Side-chain swaps in an antibody Fv against a cold-shock protein

The target is a cold-shock protein from Pseudonocardiaceae: MSTPPEQIPEHAAEQATVYRVADDGSVTVLRDDGLLVDADAAAVAEGGWRLLRPGQRVAVHRDGHGRVTAVRPPAG

The starting Fv, numbered sequentially along each chain: VH: EVKLVESGGGLGQPGGSLRLSCATSGFTLNNYVMNWARQPPGKALEWLGFIMNTESSTTTEYSASVKGRFTISRDNSQGILYLQMNTLRAEDSATYYCARLGGLHLAYWGQGTSVTVSS VL: DVLMTQTPLSLPVSLGDQASISCRFSQSLLHKNSIILLEWYLQKSGQSPKLLIYKASDRFSGVPDRFSGSGSGTDFTLKISRVEAEDLGVYYCFQQSFYPYTFGGGTKLEIK

Every structure and every effect on binding described here is a computational prediction, and none is measured.

The first mutant, heavy-chain L101N, is predicted to be neutral. In CDR-H3, the leucine rests against target Y19, and the asparagine hydrogen-bonds to the same tyrosine. A polar contact seems able to stand in for a nonpolar one here. The starting design remains the parent.

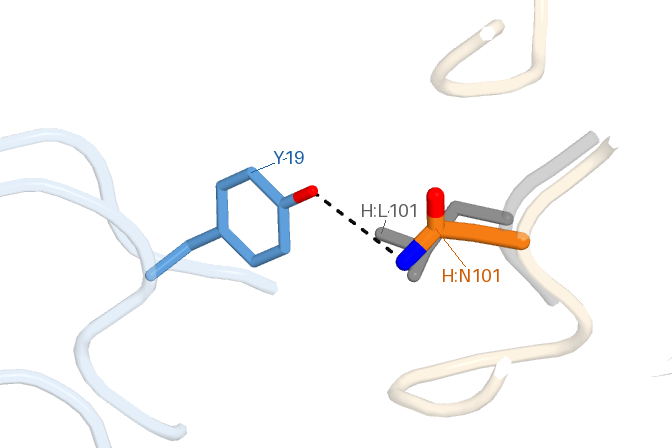
Heavy-chain L101N beside target Y19, with the old side chain gray, the new one orange and the target blue. Here and below, any dashes link polar atoms that lie close in one sampled model; some don't hold up in repeat predictions, and the text doesn't count them.

With heavy-chain F50Y/E55T and light-chain N33V/S34K, the modelled interface deteriorates. In the parent's CDR-H2, F50 lies against target Y19 and R20, and E55 forms a salt bridge with target R62. In CDR-L1, the N33 backbone hydrogen-bonds to target Q56 and R57, while S34 only grazes that stretch. The mutant cannot be placed reliably on the target, so its contacts are unknown and no single swap can be blamed.

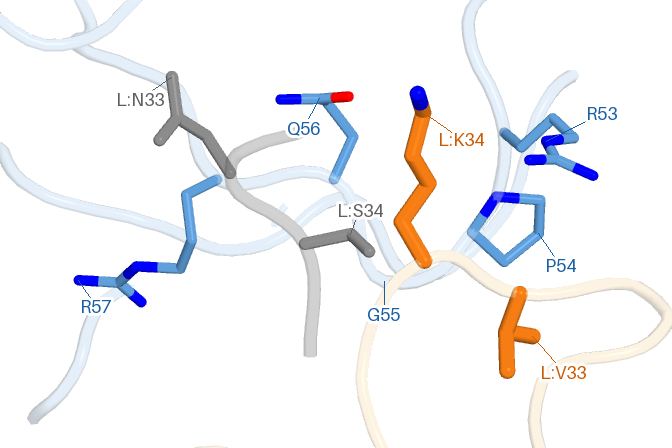
Light-chain N33V/S34K with target R53, P54, G55, Q56 and R57.

Heavy-chain L104I with light-chain Q96G/S97F/F98N is predicted to be deleterious. The parent's L104, in CDR-H3, covers target T17, Y19 and L30. In CDR-L3, F98 leans on target R53, while Q96 and S97 hardly reach the surface. Reshaping the leucine or removing the ring could loosen the packing, but the mutant's position is too uncertain to tell.

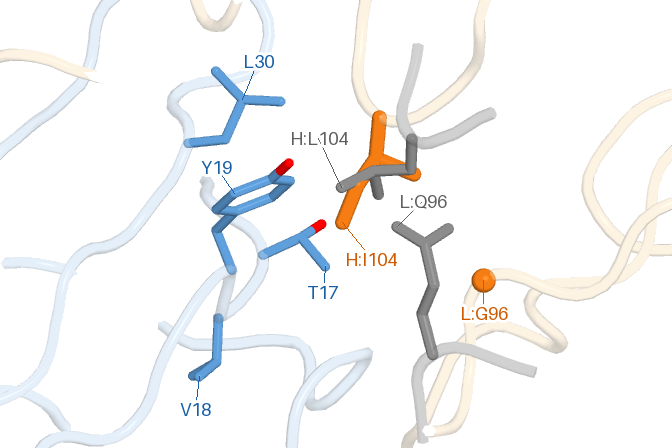
Heavy-chain L104I and light-chain Q96G with target T17, V18, Y19 and L30.

For heavy-chain F50V/M52P/E55Q with light-chain S97I, predicted affinity is much lower. In the parent's CDR-H2, F50 and M52 both contact target Y19 and R20, and M52 extends to target T28 and L36. Valine has less reach than phenylalanine, proline constrains the backbone, and glutamine lacks the charge that pairs with target R62. Any of these might contribute, as might the bulkier residue in CDR-L3, but no dependable binding mode emerges.

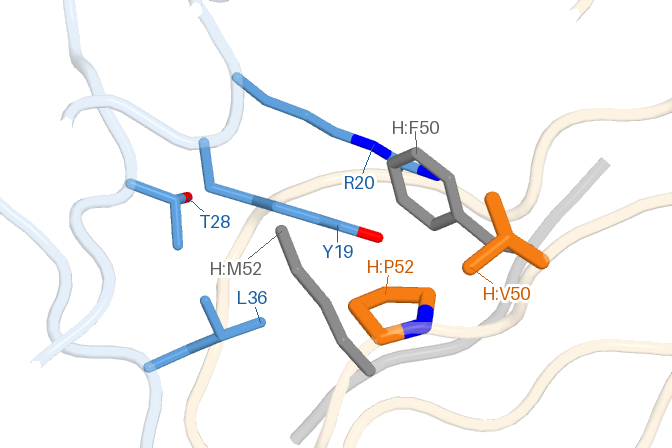
Heavy-chain F50V/M52P with target Y19, R20, T28 and L36.

Heavy-chain M52F is predicted to stabilize the complex. The phenylalanine meets the same target residues as the methionine: Y19, R20, T28 and L36. A flat, rigid ring plausibly fits this patch of strand surface better than a flexible chain does. The salt bridge from heavy-chain E55 to target R62 disappears, which suggests that it is dispensable. This mutant becomes the parent.

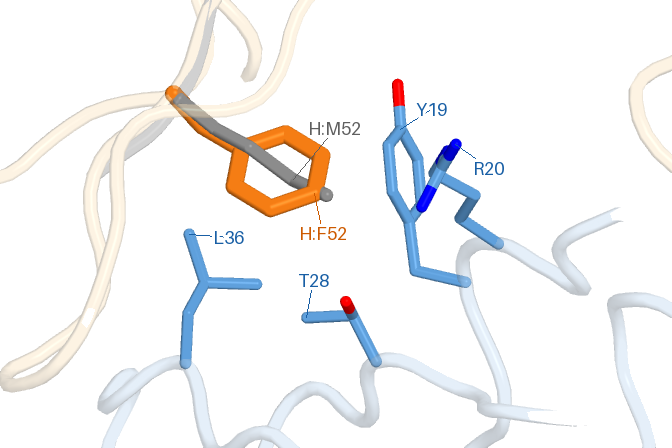
Heavy-chain M52F with target Y19, R20, T28 and L36.

Heavy-chain F52W/L101W with light-chain L29A/S97N is predicted to destabilize the complex severely. Both heavy-chain positions touch target Y19 in the parent, whereas the light-chain pair only skims the loop around target R53. Two tryptophans may overcrowd the space around the tyrosine, although there is no trustworthy model of the bound mutant to confirm this.

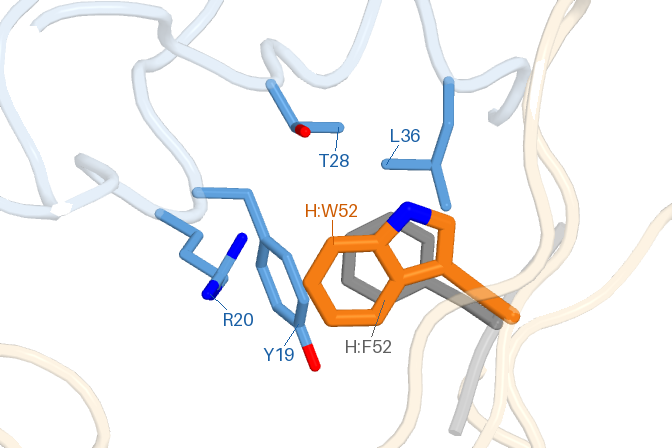
Heavy-chain F52W with target Y19, R20, T28 and L36.

Light-chain S28I/L37I is predicted to be strongly deleterious. In the parent's CDR-L1, the S28 backbone hydrogen-bonds to target R53, and L37 sits against target P54 and G55. Isoleucine branches close to the backbone and could disturb the loop's fit at either site. Where the mutant sits is uncertain, so the cause stays open.

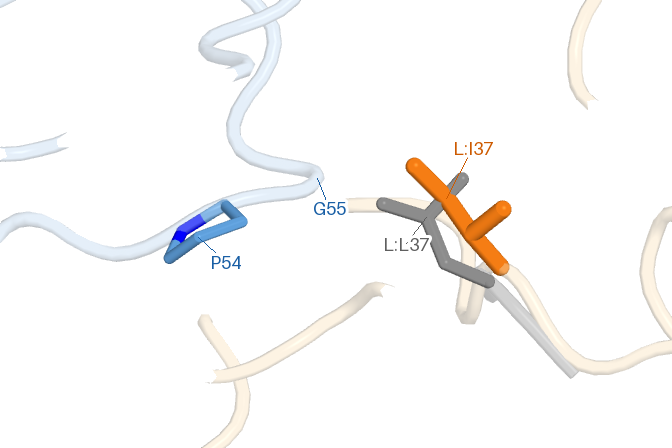
Light-chain L37I, laid onto the parent's pose, with target P54 and G55.

With light-chain F98W alone, predicted affinity is far lower. The parent's phenylalanine in CDR-L3 lies against target R53, and the mutant has no reliable placement. Tryptophan often pairs well with arginine, so the likelier difficulty is that its larger ring does not fit this site.

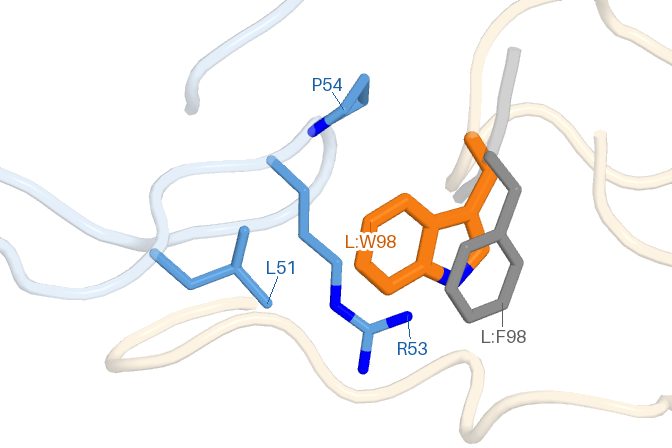
Light-chain F98W, laid onto the parent's pose, with target L51, R53 and P54.

Heavy-chain V33I/S56R with light-chain S28Q/F98G is predicted to destabilize the complex. I33 in CDR-H1 still meets target Y19 and L36, and light-chain Q28 keeps the backbone hydrogen bond to target R53. However, R56 in CDR-H2 gives up the serine's hydrogen bond to target D38, despite its complementary charge, and light-chain G98 loses contact with target R53. These losses are plausible causes, though neither is isolated.

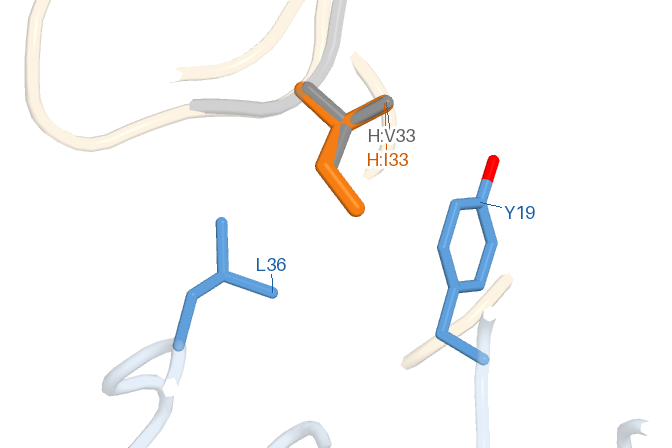
Heavy-chain V33I with target Y19 and L36.

With heavy-chain N31K/N53S/L101N and light-chain H31F, the modelled interface improves greatly. In CDR-L1, the histidine touches target R53 and hydrogen-bonds to it and to target Q56. The phenylalanine trades those bonds for broader packing across target R53, G55 and Q56. On the heavy chain, position 31 stays off the target, position 53 still only brushes target L36, and N101 scarcely reaches target Y19. Heavy-chain V33 also loses its contact with target L36. The new ring is the most visible explanation, but the gain belongs to the four swaps together, and all pass into the new parent.

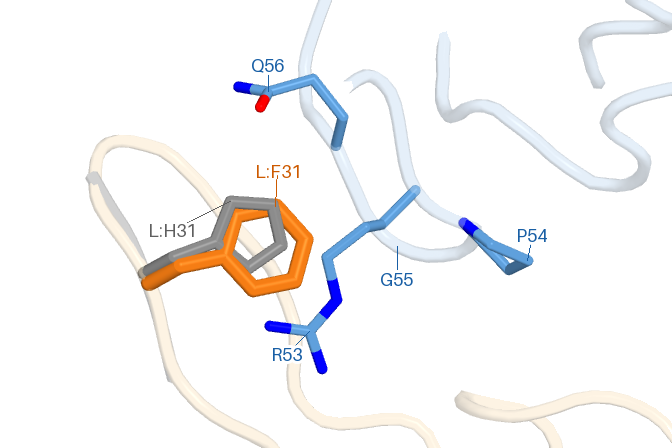
Light-chain H31F with target R53, P54, G55 and Q56.

Heavy-chain L106I with light-chain L30S is predicted to be beneficial. These positions, in CDR-H3 and CDR-L1 respectively, make no consistent contact with the target before or after the swaps. The contacts therefore do not explain the gain, though an indirect effect on loop shape is possible. This mutant takes over as the parent.

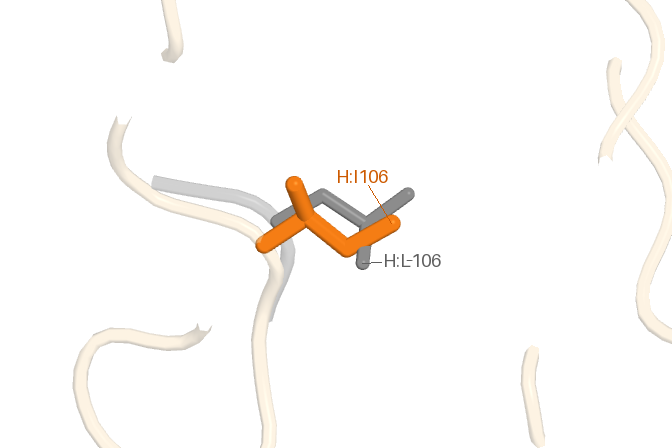
Heavy-chain L106I, with no target residue close enough to draw.

Light-chain I35V/S97A leaves predicted affinity about the same. In CDR-L1, valine preserves the isoleucine's packing against target T17 and R57 and its backbone-to-backbone hydrogen bond with target G55, so the extra carbon appears unnecessary. In CDR-L3, the alanine is as peripheral as the serine. The parent is kept.

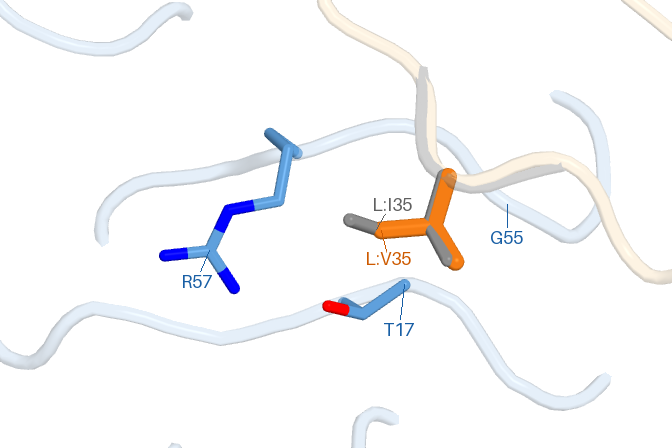
Light-chain I35V with target T17, G55 and R57.

Heavy-chain T54W is predicted to destabilize the complex greatly. The threonine in CDR-H2 fits against target L36, V37 and D38 and hydrogen-bonds to that aspartate. Tryptophan touches the same residues but bonds to the backbone of target L36 instead. Heavy-chain S56 and S57 also lose their hydrogen bonds to target D38, and light-chain K32 loses its backbone bond to target Q56. The bulky ring apparently breaks up a cluster of small hydroxyl residues well suited to a carboxylate, and may shift the Fv as a whole.

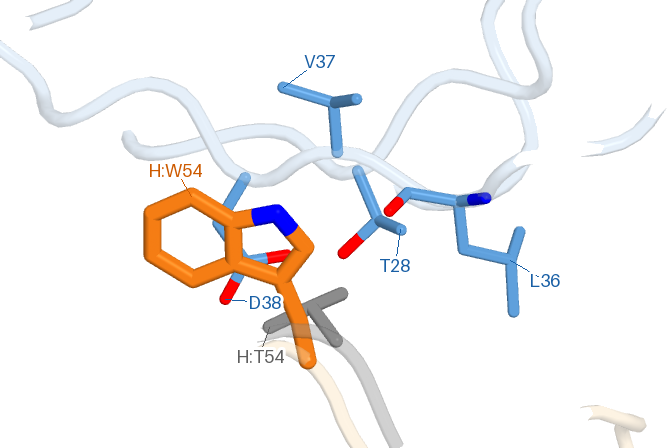
Heavy-chain T54W with target T28, L36, V37 and D38.

For heavy-chain T59L/L104F with light-chain Q96N/S97L, the modelled interface deteriorates sharply. Some packing is added: heavy-chain F104 reaches target V18 as well as T17, Y19 and L30, light-chain L97 settles on target P54, and light-chain I35 on target G55. But heavy-chain L59 in CDR-H2 largely gives up the threonine's contact with target R20, and light-chain N96 leaves the surface. Heavy-chain F50 also loses target Y19, heavy-chain T54 loses target V37, and light-chain F98 loses target R53. Extra bulk in the CDR3 loops may be prying other contacts apart.

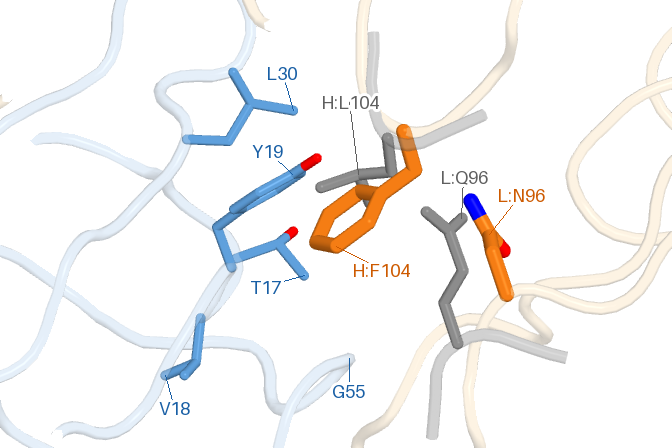
Heavy-chain L104F and light-chain Q96N with target T17, V18, Y19, L30 and G55.

Light-chain F98H is predicted to be neutral. Histidine only grazes target R53, where phenylalanine lies against it. Close packing here thus seems optional, which fits the idea that the trouble with tryptophan is its size. The parent retains phenylalanine.

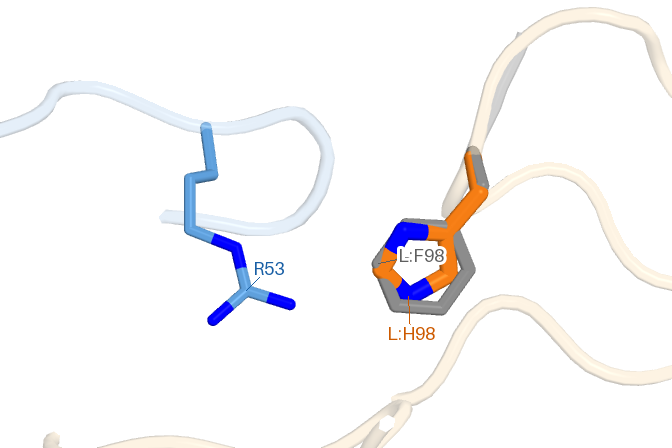
Light-chain F98H with target R53.

With light-chain K32T, predicted affinity is essentially unchanged. This CDR-L1 residue hydrogen-bonds to target Q56 through its backbone, and threonine does the same. The lysine's length and charge appear to add little. The swap is not carried forward.

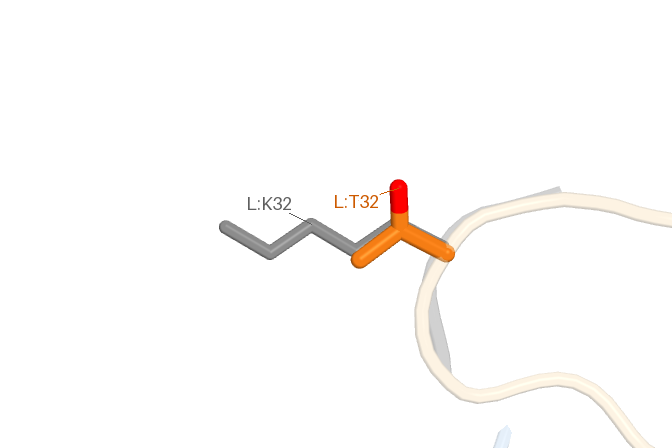
Light-chain K32T, with no target residue close enough to draw.

Light-chain F31I/L37Q is predicted to be deleterious. In CDR-L1, I31 still meets target R53 and Q56 but loses the ring's contact with target G55. Q37 hardly reaches target P54 and G55, which the leucine covers. Glycine has no side chain, so its exposed backbone and the neighboring proline may be best matched by close, nonpolar surfaces. Both swaps reduce that cover, and their effects cannot be separated.

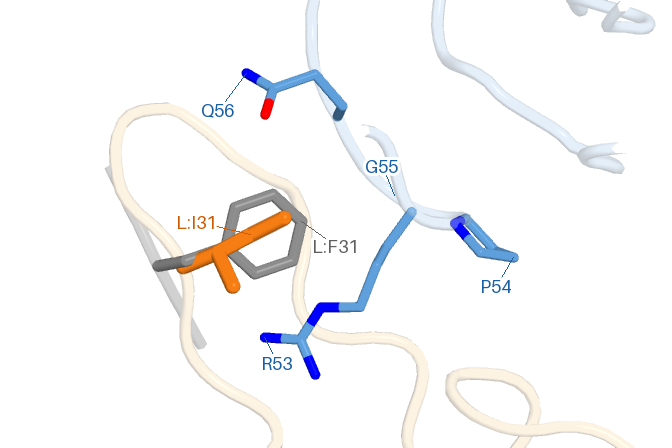
Light-chain F31I with target R53, P54, G55 and Q56.

The best design overall carries heavy-chain N31K/M52F/N53S/L101N/L106I and light-chain L30S/H31F. Its interface is modelled with confidence, and its predicted affinity is much higher than that of the starting Fv.

Its sequence: VH: EVKLVESGGGLGQPGGSLRLSCATSGFTLNKYVMNWARQPPGKALEWLGFIFSTESSTTTEYSASVKGRFTISRDNSQGILYLQMNTLRAEDSATYYCARNGGLHIAYWGQGTSVTVSS VL: DVLMTQTPLSLPVSLGDQASISCRFSQSLSFKNSIILLEWYLQKSGQSPKLLIYKASDRFSGVPDRFSGSGSGTDFTLKISRVEAEDLGVYYCFQQSFYPYTFGGGTKLEIK

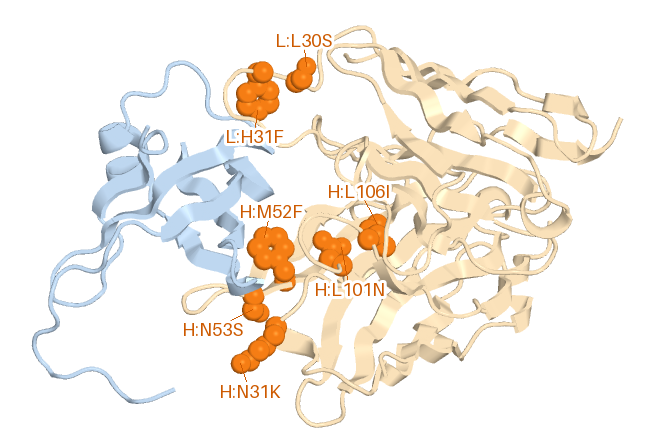
The whole final complex, with the target pale blue, the binder pale orange and the side chains that differ from the start as orange spheres.

The predictions favor a binder that covers the target's strands around Y19 with nonpolar side chains of the right size. Phenylalanine at heavy-chain 52, spanning target Y19, R20, T28 and L36, is the only gain traced to a single swap. Heavy-chain V33, F50 and L104 surround the same tyrosine, while heavy-chain 101 can be polar. Alongside, small hydroxyl residues at heavy-chain 54, 56 and 57 hydrogen-bond to target D38. Heavy-chain T59 and the framework residue E61 meet target R20, the latter through a salt bridge that no swap tests.

Along target R53 to R57, the predictions favor phenylalanine at light-chain 31 and leucine at light-chain 37, though both preferences rest on combined swaps. Light-chain 28, 32, 33 and 35 hydrogen-bond through their backbones, so the shape of CDR-L1 is probably worth preserving. Light-chain 35 accepts isoleucine or valine, and light-chain 98 phenylalanine or histidine.

The main thing to avoid is excess bulk. Tryptophan at either heavy-chain 54 or light-chain 98 is enough to lower predicted affinity sharply. Every mutant that enlarges light-chain 97 also fares worse, although always in company with other swaps, so serine or alanine is the better-supported choice there.